Engineer: The target is a phosphoribosylglycinamide synthetase C domain-containing protein from Staphylococcus.

Target sequence: DDVVVGVMLASKGYPGSYAKGTKVAGFELNDTYFVSGLRKEDDAFVTSGGRVILALGKGATIEDAQKVAYNNVEKIKSDNLFYRHDIGNKALNK

Starting nanobody: QVQLQESGGGLVQAGGSLRLSCAASGRTFNIFYMGWFRQAPGKEREFVATVLVPIGKTVYADFVKGRFTLSRDNAKNMVYLQMNSLKPEDTAVYYCGATEGITGPDNPKKYDYWGQGTQVTVSS

Analyst: All structures and binding effects here are computed predictions, not laboratory measurements.

Engineer: Numbering each chain sequentially, the first step is F32M in the binder's CDR1. The phenylalanine rests against the target's Y70, V73 and Y83. What happens?

Analyst: Predicted affinity falls sharply, and the starting design remains the incumbent. The variant cannot be placed reliably on the target. A flexible methionine probably cannot replace a flat ring against those tyrosines.

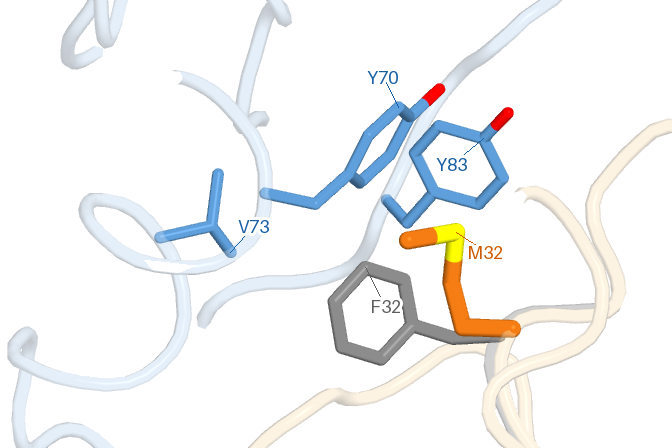
F32M laid onto the earlier pose, with the old side chain gray, the new one orange and target residues Y70, V73 and Y83 blue. Only one of the repeated predictions is pictured each time, with dashes for its possible hydrogen bonds; the discussion ignores those that don't recur across predictions.

Engineer: What about E100V in CDR3? The glutamate touches target F82, and its backbone hydrogen-bonds to that of target Y83.

Analyst: Predicted affinity rises, making this the incumbent. Valine keeps the F82 contact without the backbone bond. Binder F29 gains a backbone hydrogen bond to target Y83, and binder N30 shifts from target R84 to F82. A nonpolar side chain may suit the F82 ring better than a charge does.

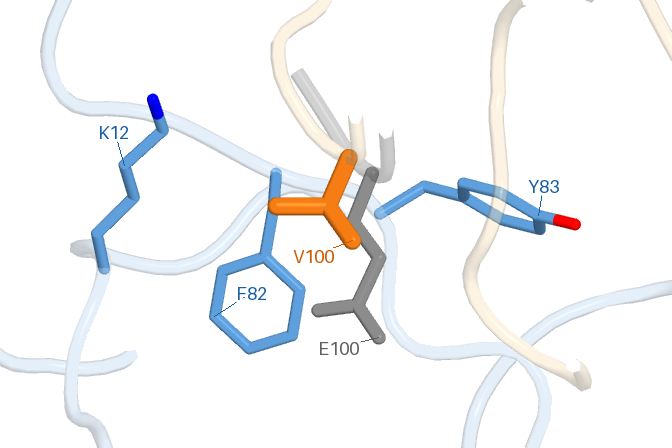
E100V with target residues K12, F82 and Y83.

Engineer: In CDR2, I55 lies along the target's helix at Q66, K67 and Y70. How does I55K fare?

Analyst: There is a large decrease in predicted affinity, so isoleucine stays. No dependable pose emerges, but lysine plausibly gives up nonpolar packing while bringing a positive charge near target K67.

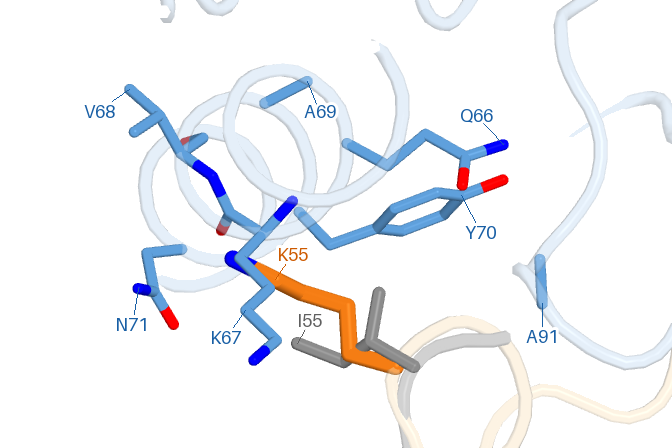
I55K laid onto the earlier pose, with target residues including Q66, K67 and Y70.

Engineer: K110L replaces a CDR3 lysine that forms a salt bridge with target D79. What follows?

Analyst: Predicted affinity falls steeply, and the incumbent holds. The variant's placement is uncertain. Leucine cannot pair with a carboxylate, so losing the salt bridge is the likely cost.

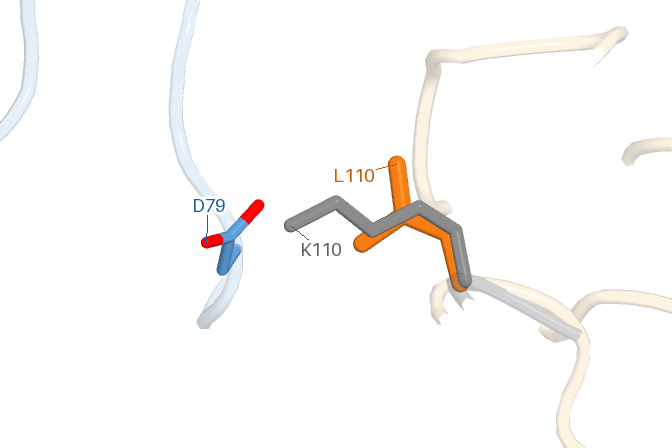
K110L laid onto the earlier pose, beside target D79.

Engineer: And L52I, where the CDR2 leucine leans on target E74?

Analyst: Predicted affinity decreases greatly, so leucine is kept. With no trustworthy pose, the contacts cannot explain it. Isoleucine branches closer to the backbone, which might disturb the fit despite its identical size.

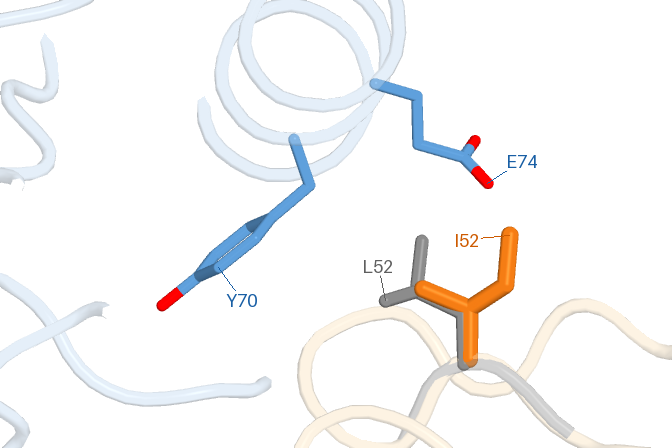
L52I laid onto the earlier pose, with target Y70 and E74.

Engineer: G101 in CDR3 only grazes the target's K12 and L81. What does G101Q do?

Analyst: Predicted affinity falls a long way, and glycine remains. The complex has no convincing arrangement. There may be no room for glutamine, or the loop may need backbone angles that favor glycine.

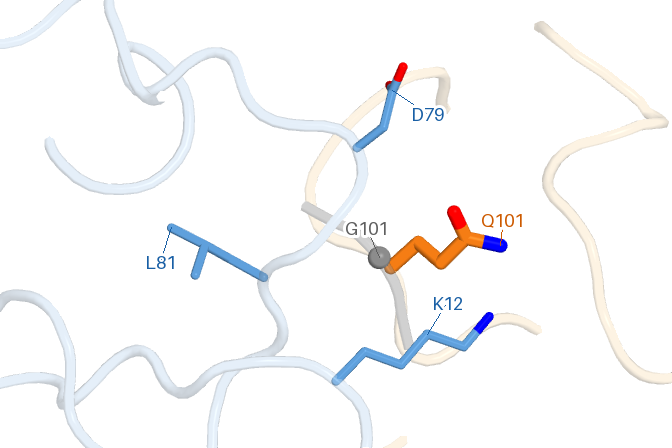
G101Q with target residues K12, D79 and L81.

Engineer: Nearby, binder T103 hydrogen-bonds to the backbone of target S78. What about T103N?

Analyst: Predicted affinity increases, and the substitution joins E100V in the incumbent. Asparagine bonds to the target backbone at both I76 and S78 and rests against K77, while binder F32 gains contact with target E74. The amide seems well placed to engage this loop's backbone.

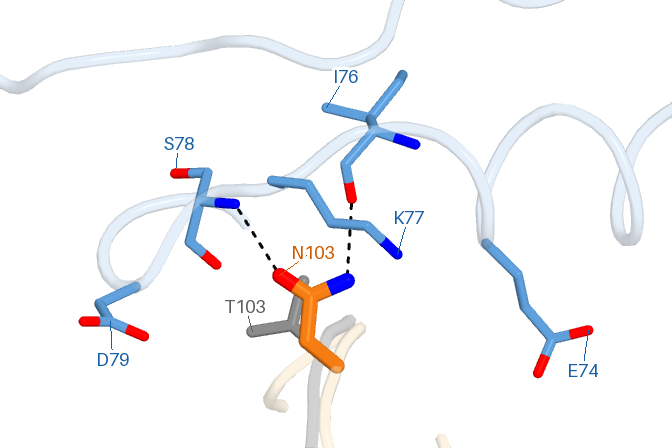
T103N with target residues E74, I76, K77, S78 and D79.

Engineer: Y33K changes a CDR1 tyrosine that hydrogen-bonds to target E74. What is the result?

Analyst: A steep fall in predicted affinity leaves the incumbent in place. Lysine does form a salt bridge with E74, and binder D112 gains one with target K12, but binder F32 loses its E74 contact. The tyrosine ring may support the local shape in a way that charge pairs cannot.

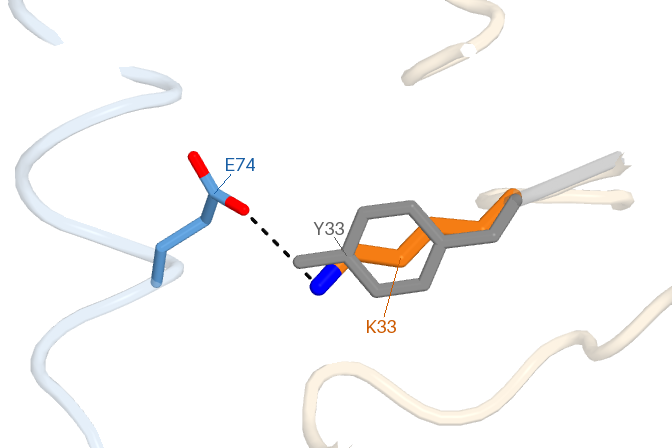
Y33K beside target E74.

Engineer: I102 in CDR3 nestles against the target's L9, V73 and I76. How does I102Y compare?

Analyst: Predicted affinity decreases sharply, so isoleucine stays. No reliable binding geometry appears. Tyrosine is probably too bulky for this nonpolar patch.

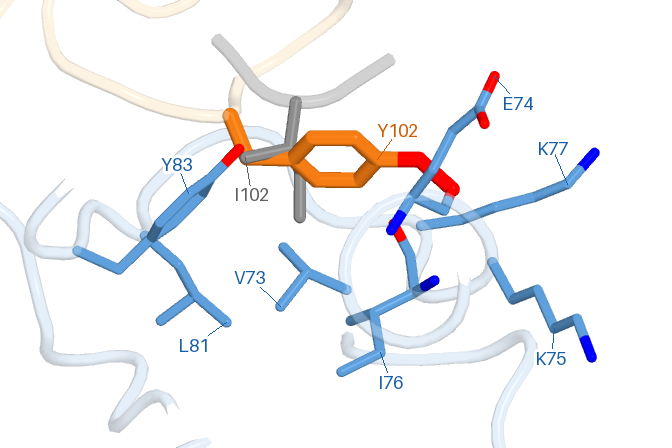
I102Y with target residues including V73, I76, L81 and Y83.

Engineer: What about N30S in CDR1, where asparagine touches target F82?

Analyst: Predicted affinity is essentially unchanged, and the incumbent keeps asparagine. Serine retains the F82 contact and adds a hydrogen bond to the backbone of target Y83. That bond may only repay the cost of displacing water.

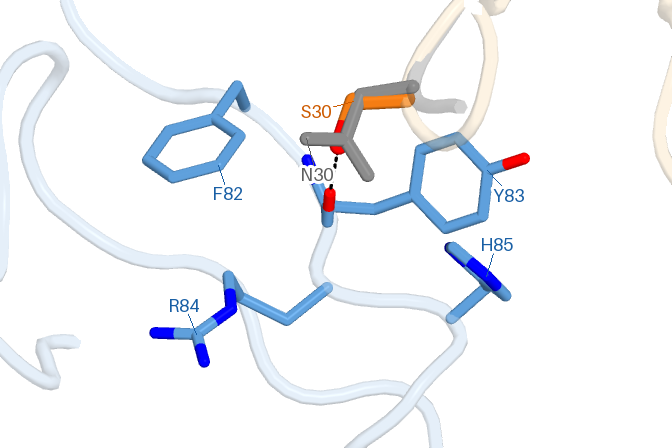
N30S with target residues F82, Y83, R84 and H85.

Engineer: I102V shortens the binder side chain that meets target L9, V73 and I76. What happens?

Analyst: Predicted affinity falls heavily, and the substitution is dropped. Valine holds on to V73 but loses L9 and I76, suggesting that isoleucine's extra carbon provides the reach to span the patch.

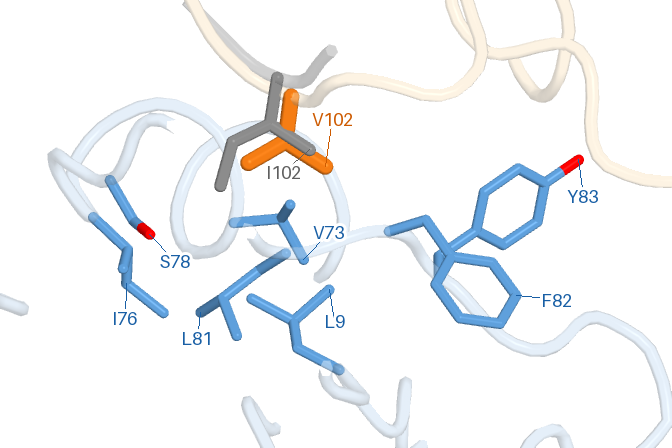
I102V with target residues including L9, V73 and I76.

Engineer: In the incumbent, F29 of CDR1 sits against target H85. What does F29D bring?

Analyst: A rise in predicted affinity, so it is carried forward with E100V+T103N. The H85 contact goes, and D29 makes a backbone hydrogen bond to target Y83. Phenylalanine makes that bond in an earlier design too, so the contacts don't fully explain the gain. Perhaps a small, polar residue lets the loop settle better.

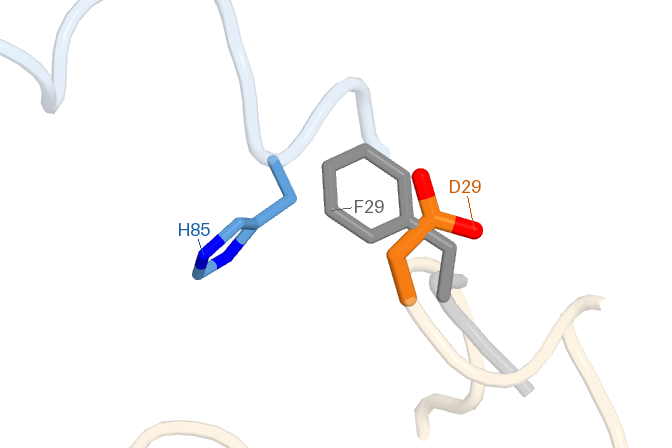
F29D beside target H85.

Engineer: Binder F32 now contacts the target's Y70, V73, E74 and Y83. How does F32I do?

Analyst: The decrease in predicted affinity is large, and phenylalanine stays. As with methionine, no credible pose results. Both replacements are hydrophobic, which suggests that the ring's size and shape matter here.

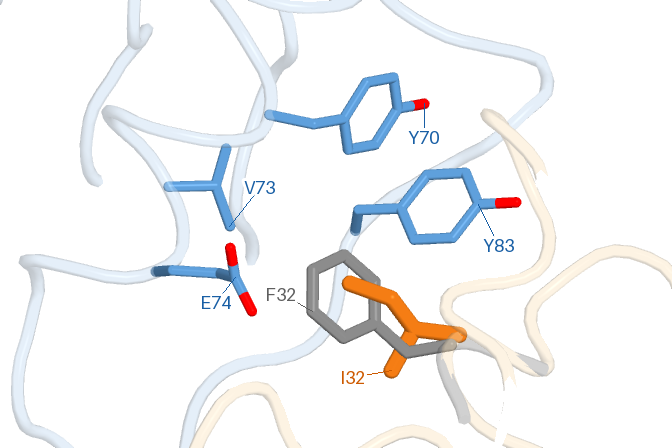
F32I with target residues Y70, V73, E74 and Y83.

Engineer: N103K replaces the binder asparagine that bonds to the target backbone at I76 and S78 and touches K77. Where does that step lead?

Analyst: Predicted affinity falls sharply, so asparagine is retained. Lysine touches target S78 and forms a salt bridge with D79, but the backbone bonds vanish. Binder I102 gains contact with target L81 and F82, while binder N30, F32 and K57 lose their links to target F82, E74 and N71, respectively. Threonine and asparagine both bond to the loop's backbone, which appears to be worth more than the new charge pair.

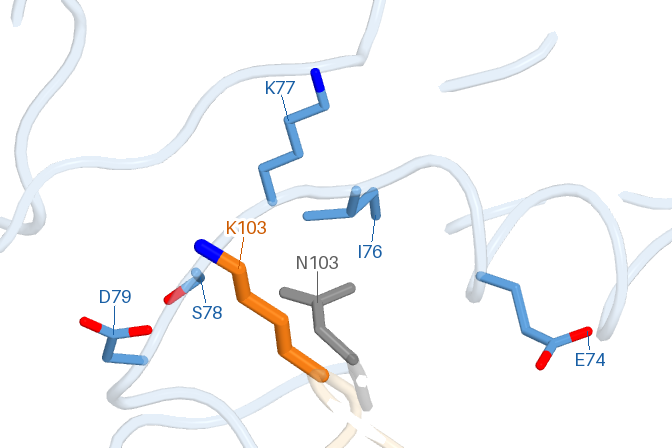
N103K with target residues E74, I76, K77, S78 and D79.

Engineer: And I102M, at the binder isoleucine that lies against target L9, V73 and I76?

Analyst: Predicted affinity decreases, though less severely than with tyrosine or valine, and the incumbent stands. Methionine keeps target L9 and V73 but trades I76 for L81. It seems to offer the reach without isoleucine's branched fit.

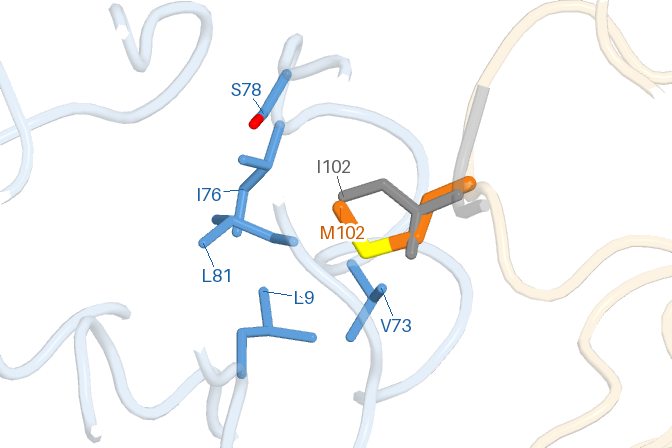
I102M with target residues L9, V73, I76, S78 and L81.

Engineer: What about I102D, replacing that same isoleucine beside target L9, V73 and I76?

Analyst: Predicted affinity falls far below the incumbent's, so isoleucine remains. The variant has no well-defined pose. Burying a carboxylate among nonpolar side chains is probably too costly.

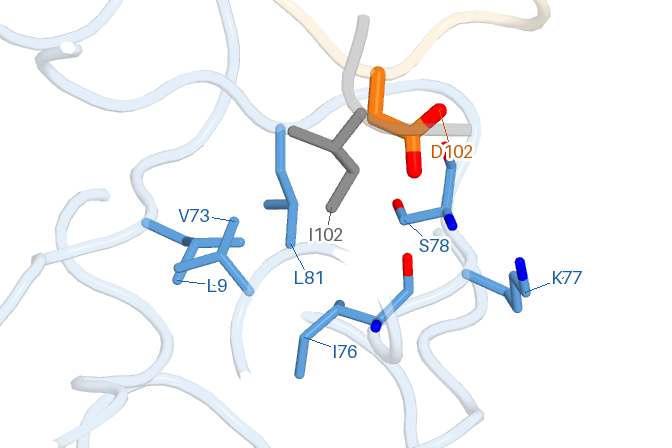
I102D with target residues including L9, V73 and I76.

Engineer: Which design is best overall?

Analyst: F29D+E100V+T103N, which has a confidently modelled interface and a large increase in predicted affinity over the start.

Final sequence: QVQLQESGGGLVQAGGSLRLSCAASGRTDNIFYMGWFRQAPGKEREFVATVLVPIGKTVYADFVKGRFTLSRDNAKNMVYLQMNSLKPEDTAVYYCGATVGINGPDNPKKYDYWGQGTQVTVSS

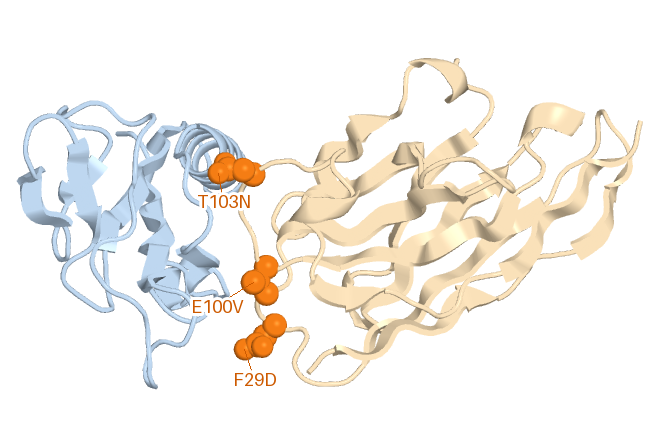
The whole final complex, with the target pale blue, the binder pale orange and the side chains of F29D+E100V+T103N as orange spheres.

Engineer: So what does this target want from a binder?

Analyst: The predictions favor closely fitted nonpolar side chains: an aromatic ring at binder position 32 against target Y70, V73 and Y83, and isoleucine at 102 across target L9, V73 and I76. They also favor binder V100 on target F82, with binder L52 and I55 along the helix.

Among polar contacts, they favor asparagine at binder position 103 for the target backbone at I76 and S78, tyrosine at 33 for target E74, and lysine at 110 for target D79. Binder position 29 does better with aspartate than phenylalanine, while 30 accepts asparagine or serine.

They argue against lysine at binder position 55, aspartate at 102, glutamine in place of G101, and even modest changes of shape at 32, 52 or 102. They also disfavor trading the hydrogen bonds at 33 and 103 for lysine salt bridges.